# Antibody substitutions against Pcc1

The target is the KEOPS complex subunit Pcc1 from Methanobrevibacter: MKIKGKLCLNYTDSDAANLVFNSLEIDNKNYLKSELKDNKITYSINNDSLGTFLSTVDDLISSEIVVEKIIENTH

The starting antibody Fv, with its heavy and light chains each numbered sequentially, is: VH: QVQLQQSGSELVRPGASVKLSCKASGYTSTVYLMHWVKQRPGQGLEWIGTISPQVEYDYYDEKFKNKATLTVDTSSSTAFMQLSSLTSEDSAVYFCTRLTYSRSNSLFFDYWGQGTLVTVSA VL: QAVVTQESALTTSPGETVTLTCRSSTGAVTTGNYANWVQEKPDHFFTGLIGDTSNRFPGVPARFSGSLIGHKAALTITGAQTEDESVYFCALLYEDAWVFGGGTKLTVL

Here is the predicted structure of the unmutated complex.
């Protein structure tokens, strides 16, 4: 059975949202879809195991933090 | 150091509802699930369900799908469990516990709340 | 529905090695069940010991170890101490649902 979840990242600035969305590389994988609308990035996660599901959540949060730091440092 | 502080004991009538809380304090890992567990006197532990404070995800044991409702208030770092249509079978101590993911691919029930006694009495 | 079975009670002596087991009704326990071991002391004082089969939570004494033995999850206490007298629960993951065992009361005499 597949485990499904959504990670929503909200931004106050649409330029920041676009930069984060375009900077994160989302492979063409069956377990992960991304969508950007206005200031909100939504990741839809669909994994076969709880361990992999939580690993994917951790990877996304960690990668987003790194990209945000890079954006802050280029201002 | 993480602490899970649960709300105080409840004495309620059959048919009522009760809402239990579990507040996390101290540093928590980036990724975890809050789980709820039932313990009746002289019996083992029954897993009720889980909810994520970080993603839209929850899951319930089949026995509790129509009994328990799990919610989270991320601003106060508090998880909640509402128990509905209470009967004497719902009299138990209820625990919240944290299942933590680590980068070494570990899943741990690492911290437990002190438990909340619910007594359903006519 | 999966049933997780543990010994109801075991007795050991200080300094001895004791092994508690955790059996799955669905077959052999594997690393995919992410076996957890939790200690309960009076009054409802729960602490996590082992996760993911063999990983010891920081601060848990080294005498506690987890493994897979004979198609079961196992908790081994090497050199048992009197304060190890407790109830020990295992938990196994089945897809996205957890099942706890009935608990093993360990007596150290």
């Amino acid at each position: 059975m597949k485990i499904k979840g959504k990670l929503c990242l909200n931004y106050t600035d649409s330029d920041a949202a676009n930069l984060v969305f375009n900077s994160l590389e989302i492979d063409n994988k069956n377990y992960l879809k991304s969508e950007l609308k206005d200031n909100k990035i939504t990741y839809s996660i669909n994994n076969d195991s709880l361990g992999t599901f939580l690993s994917t959540v951790d990877d996304l949060i960690s990668s987003e933090i790194v990209v945000e730091k890079i954006i802050e440092n280029t201002h | 150091q993480v602490q899970l502080q649960q709300s105080g004991s409840e004495l309620v009538r059959p048919g009522a509802s009760v809402k239990l809380s579990c507040k996390a304090s101290g540093y928590t890992s980036t990724v975890y699930l809050m789980h709820w567990v039932k313990q009746r006197p002289g019996q083992g532990l029954e897993w009720i369900g889980t909810i994520s404070p970080q993603v839209e995800y929850d899951y319930y044991d089949e026995k509790f799908k129509n009994k328990a409702t799990l919610t989270v208030d991320t601003s106060s770092s508090t998880a909640f469990m509402q128990l509905s249509s209470l009967t004497s079978e719902d009299s138990a101590v209820y625990f919240c516990t944290r299942l933590t993911y680590s980068r070494s691919n570990s899943l741990f029930f690492d911290y437990w709340g002190q438990g909340t006694l619910v007594t359903v009495s006519a | 529905q999966a049933v997780v079975t543990q010994e109801s009670a075991l007795t050991t002596s200080p300094g001895e090695t004791v092994t508690l087991t955790c059996r799955s009704s669905t077959g052999a326990v594997t690393t995919g069940n992410y076996a957890n071991w939790v200690q309960e002391k009076p009054d409802h004082f729960f602490t996590g010991l082992i996760g993911d089969t063999s990983n010891r939570f920081p601060g848990v004494p080294a005498r506690f170890s987890g493994s897979l033995i004979g198609h079961k999850a196992a908790l081994t206490i090497t050199g048992a101490q009197t304060e190890d007298e407790s109830v020990y629960f295992c938990a196994l993951l089945y897809e996205d649902a957890w099942v706890f065992g009935g608990g093993t009361k360990l007596t150290v005499l």

All structures and binding effects described here are computed predictions, not measurements.

## The CDR3 loops and the edge of the target helix

True or false: a variant with L to I at heavy position 99 would outperform the starting design in binding the target. False, it is predicted to underperform by a wide margin. Heavy L99, in CDR-H3, only grazes target L50, yet with isoleucine the complex can no longer be modelled reliably. So light a contact does not explain the loss. The shape of leucine may instead help support the loop. The starting design remains the incumbent, the best so far.

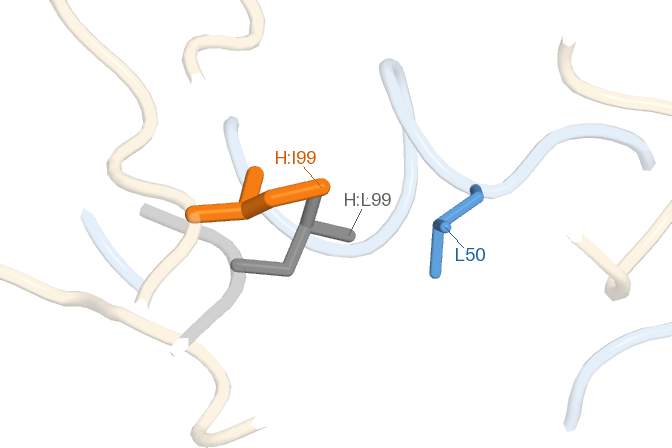
L to I at heavy position 99 beside target L50, with the old side chain gray, the new one orange and target residues blue. Dashes in these pictures mark polar contacts in a single prediction; a bond that most other predictions lack is treated as absent in the text.

Does L to N at light position 93 sacrifice binding strength? No, predicted strength improves. This CDR-L3 residue rests against target L50 both before and after. The new contacts appear elsewhere: heavy Q54 meets target I61, heavy L107 meets target L50, and light Y34 meets target G51. The more polar asparagine may let the surrounding loops settle closer to the helix. The substitution is carried forward, and this variant becomes the incumbent.

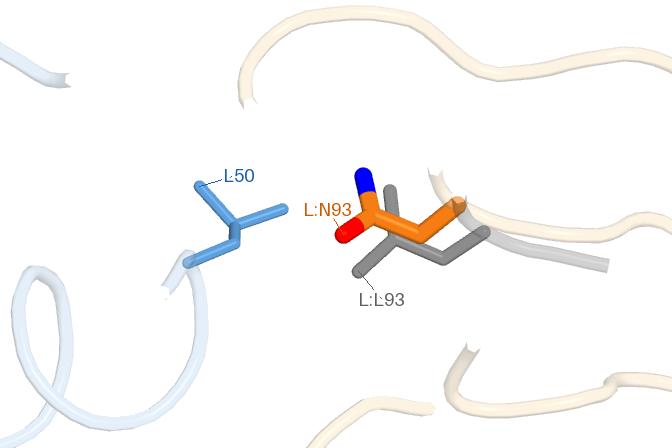
L to N at light position 93, with target L50.

Is D to P at light position 96 likely to strengthen binding? No, the prediction is that it weakens it. Proline keeps this CDR-L3 residue's contact with target I3 and adds target M1. Neighbouring light E95 leaves target K2 for target S49 and a hydrogen bond to the backbone of target L50. Meanwhile, light Y34 loses target G51 and light N93 loses target L50. Proline restricts the backbone, so it may reshape the loop at a cost the new contacts cannot repay. Aspartate stays.

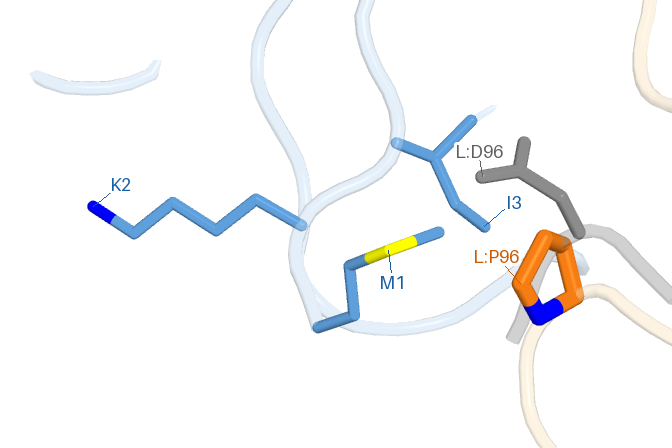
D to P at light position 96, with target M1, K2 and I3.

## Along the face of the target helix

Should I expect L to P at heavy position 33 to leave binding intact, or change it? Expect a change, much for the worse. In the incumbent, this CDR-H1 leucine makes a hydrophobic contact with target L54. With proline, no dependable binding arrangement emerges. Proline has less reach and lacks a backbone NH, so it could both remove the contact and distort the loop. The substitution is dropped.

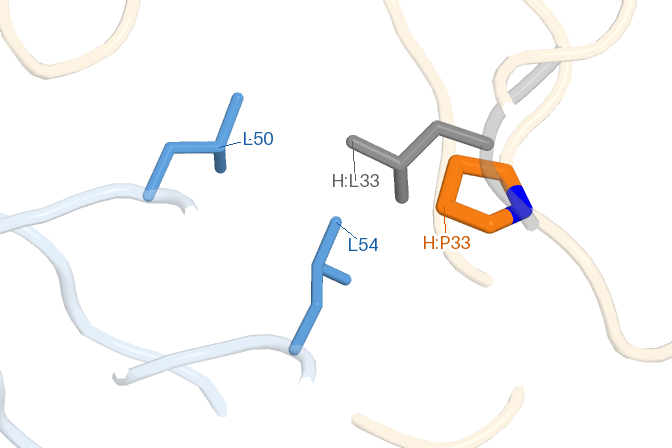
L to P at heavy position 33, laid onto the earlier design's pose, with target L50 and L54.

Y to H at heavy position 101: keep or toss, binding-wise? Toss; predicted binding worsens sharply. Tyrosine at this CDR-H3 position lies across target L54, S55 and D58. Histidine touches the same residues, although light N93 loses target L50. The contacts alone hardly explain so large a drop, but a smaller, more polar ring may cover this stretch of helix less well.

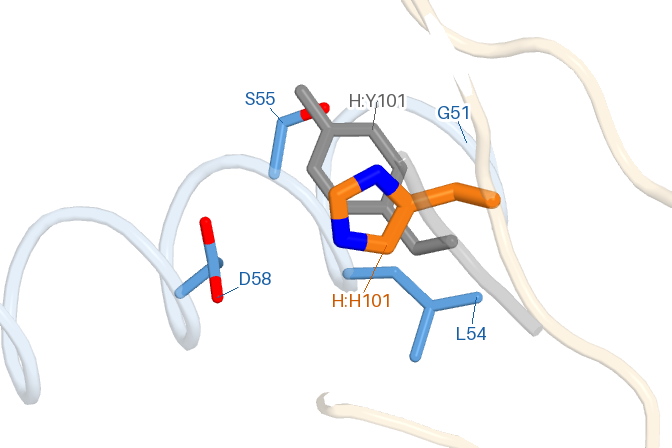
Y to H at heavy position 101, with target G51, L54, S55 and D58.

I'd welcome your opinion: does L to H at heavy position 107 push affinity up or down? Far down, by the prediction. Heavy L107, in CDR-H3, sits against target L50 and G51, a hydrophobic side chain beside a residue with none. The histidine variant yields no trustworthy model of the complex. A polar ring is plausibly a poor match for this patch, which offers it few hydrogen-bond partners. Leucine is retained.

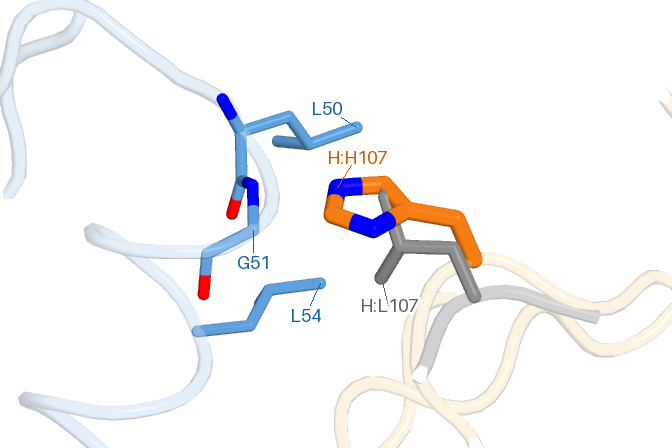
L to H at heavy position 107, laid onto the earlier design's pose, with target L50, G51 and L54.

True or false: a variant with Y to N at heavy position 101 would outperform the incumbent. False, it is predicted to fall far short. Where tyrosine spans target L54, S55 and D58, asparagine leaves the antibody without a clear placement on the target. A short polar amide probably cannot replace the broad ring against target L54. The incumbent stands.

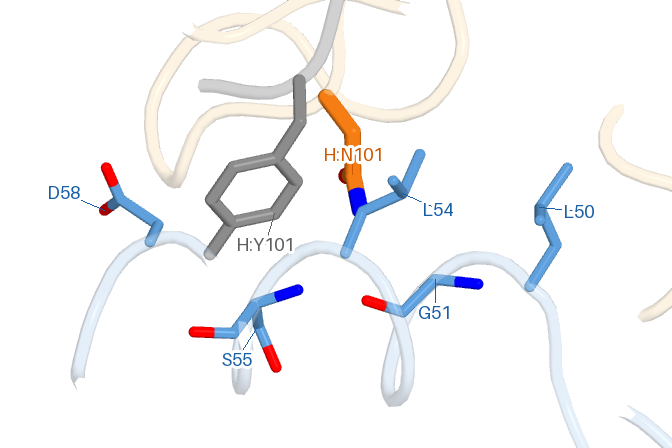
Y to N at heavy position 101, laid onto the earlier design's pose, with target L50, G51, L54, S55 and D58.

Does Y to N at light position 34 sacrifice binding strength? Yes, a great deal of predicted strength is lost. This CDR-L1 tyrosine lies against target G51, where the absence of a side chain lets a ring approach the helix backbone. Asparagine makes no lasting contact with the target, and light N93 also loses target L50. The shorter side chain seems unable to bridge the gap, so tyrosine stays.

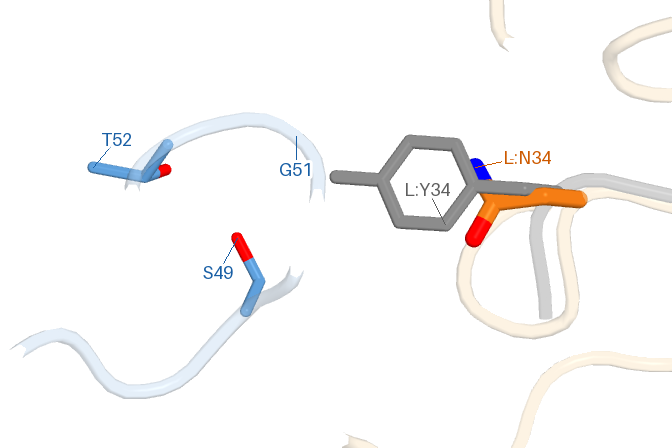
Y to N at light position 34, with target S49, G51 and T52.

Is Y to K at heavy position 101 likely to strengthen binding? No, it probably weakens it, though the computed loss is smaller than with histidine or asparagine. Lysine keeps target L54 and S55 but loses target D58, despite their opposite charges. Heavy V31 also loses target L54. The long hydrocarbon stem of lysine may partly stand in for the ring, but the variant is still set aside.

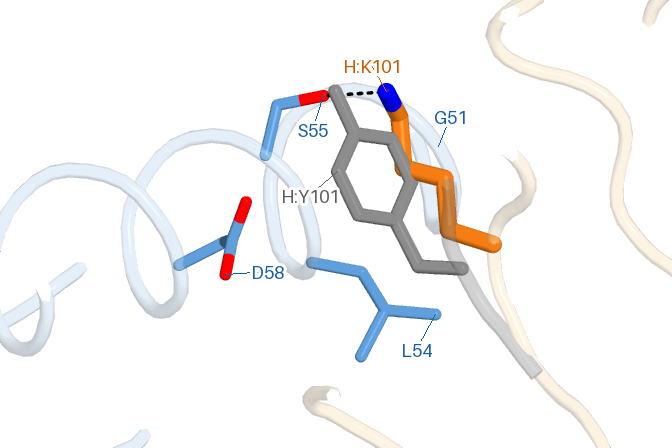
Y to K at heavy position 101, with target G51, L54, S55 and D58.

Should I expect Y to T at heavy position 101 to leave binding intact, or change it? The prediction is a large change for the worse. Threonine touches only target L54, giving up target S55 and D58, and heavy V31 again loses target L54. Keeping a hydroxyl is not enough. Taken together, the variants here suggest a need for both reach and a broad nonpolar surface, and the incumbent keeps its tyrosine.

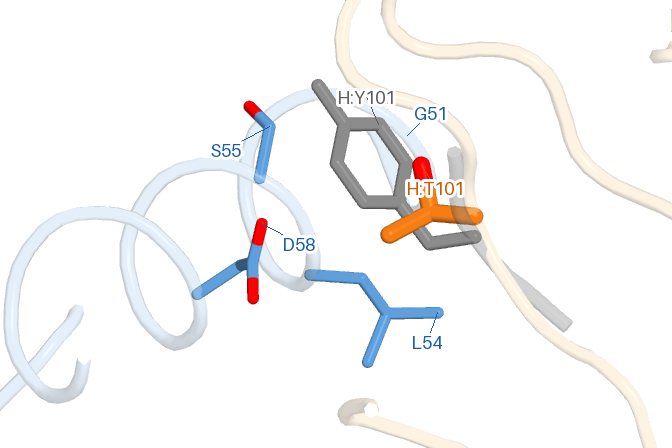
Y to T at heavy position 101, with target G51, L54, S55 and D58.

## CDR-H1 and CDR-H3 against the helix

V to I at heavy position 31: keep or toss, binding-wise? Either; predicted binding is about the same. This CDR-H1 valine nestles against target L54, V57 and D58. Isoleucine holds target V57 and D58 but not L54, and heavy Q54 loses target I61. A similar branched, hydrophobic side chain appears to be tolerated, but with no clear gain the incumbent keeps valine.

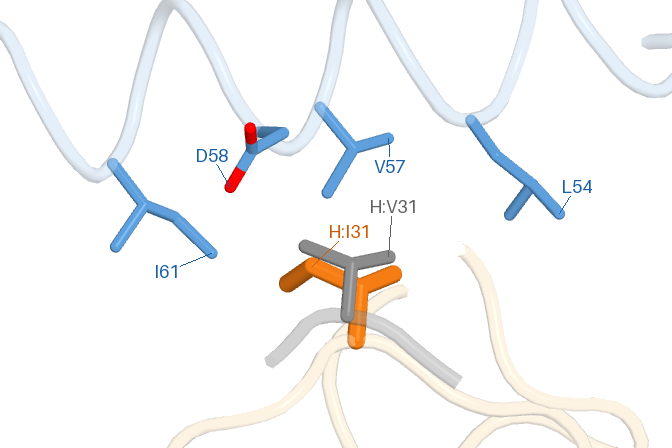
V to I at heavy position 31, with target L54, V57, D58 and I61.

In your opinion, does V to Y at heavy position 31 push affinity up or down? Down, and steeply, in the prediction. Valine fits against target L54, V57 and D58, whereas the tyrosine variant cannot be placed on the target with any assurance. The site seems to have room for the extra carbon of isoleucine but not for a large ring. The substitution is discarded.

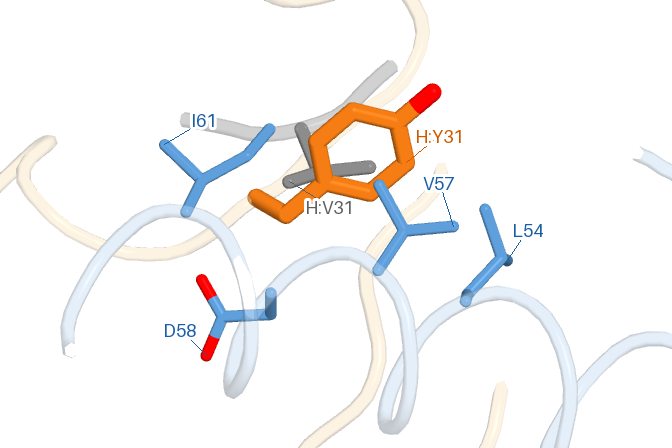
V to Y at heavy position 31, with target L54, V57, D58 and I61.

True or false: a variant with L to W at heavy position 99 would outperform the incumbent. False, it is expected to do far worse. Leucine merely brushes target L50, and tryptophan, instead of enlarging that contact, leaves no credible modelled complex. With both a reshaped and a bulkier side chain faring badly, a tight fit within the antibody is a reasonable inference. Leucine stays.

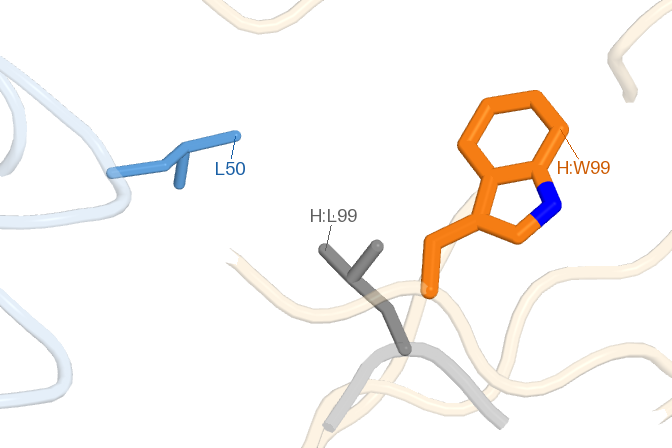
L to W at heavy position 99, with target L50.

Does L to F at heavy position 107 sacrifice binding strength? Yes, predicted strength falls, though less than with histidine. Phenylalanine keeps target L50 and G51 and adds target L54. However, heavy V31 loses target L54, heavy Q54 loses target I61, and light E95 loses its salt bridge with target K2. A nonpolar ring seems to suit the patch better than a polar one, but its bulk may displace other parts of the interface. The incumbent is unchanged.

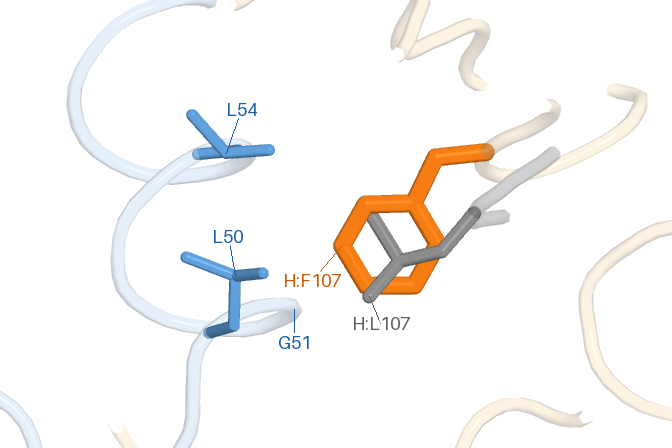
L to F at heavy position 107, with target L50, G51 and L54.

Is R to G at heavy position 103 likely to strengthen binding? Yes, the prediction says it is. This CDR-H3 arginine has only a marginal contact with target D59, and glycine has no persistent target contact, so the contacts do not explain the gain. Glycine may free the loop to settle, or remove a long charged side chain that contributes little. The substitution is carried forward into a new incumbent.

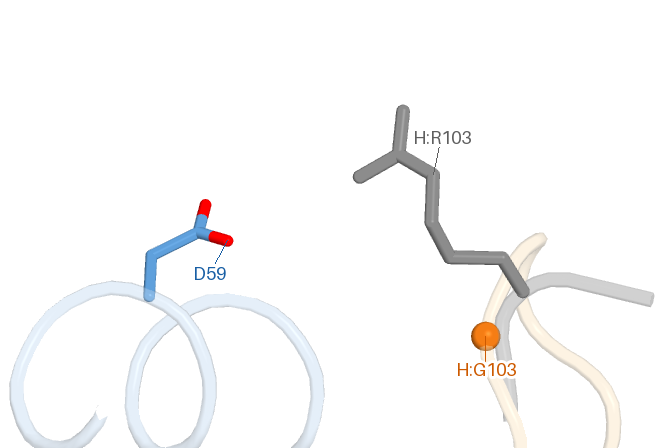
R to G at heavy position 103, with target D59.

## What Pcc1 wants from a binder

The best design combines L to N at light position 93 with R to G at heavy position 103. It is predicted to bind far better than the start, with moderate confidence in the modelled interface.

Its sequence is: VH: QVQLQQSGSELVRPGASVKLSCKASGYTSTVYLMHWVKQRPGQGLEWIGTISPQVEYDYYDEKFKNKATLTVDTSSSTAFMQLSSLTSEDSAVYFCTRLTYSGSNSLFFDYWGQGTLVTVSA VL: QAVVTQESALTTSPGETVTLTCRSSTGAVTTGNYANWVQEKPDHFFTGLIGDTSNRFPGVPARFSGSLIGHKAALTITGAQTEDESVYFCALNYEDAWVFGGGTKLTVL

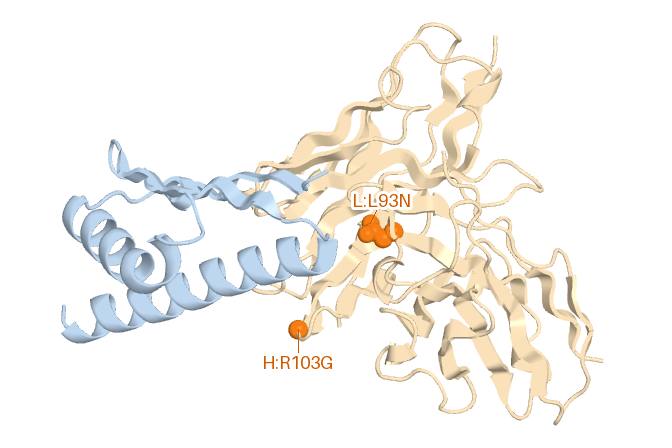
The whole final complex, with the target pale blue, the binder pale orange and the side chains that differ from the start as orange spheres.

The predictions favor close, largely nonpolar coverage of the target helix from L50 to I61. Around target L54, that means tyrosine at heavy 101, leucine at heavy 33, and valine or isoleucine at heavy 31. Around target L50 and G51, it means leucine at heavy 107 and tyrosine at light 34, which in the best design also hydrogen-bonds to the backbone of target G51. They also favor leucine at heavy 99, asparagine over leucine at light 93, and glycine over arginine at heavy 103.

Other modelled contacts go untested in these rounds. Heavy V55 and Y57 bridge the target's strand and helix, heavy E56 forms a backbone hydrogen bond with target K6, and light W98 touches target L50.

The predictions argue against replacing either tested tyrosine with a smaller or nonaromatic side chain, putting rings at heavy 31, 99 or 107, and introducing proline at heavy 33 or light 96. A new local contact is no guarantee of improvement when the rest of the interface loosens.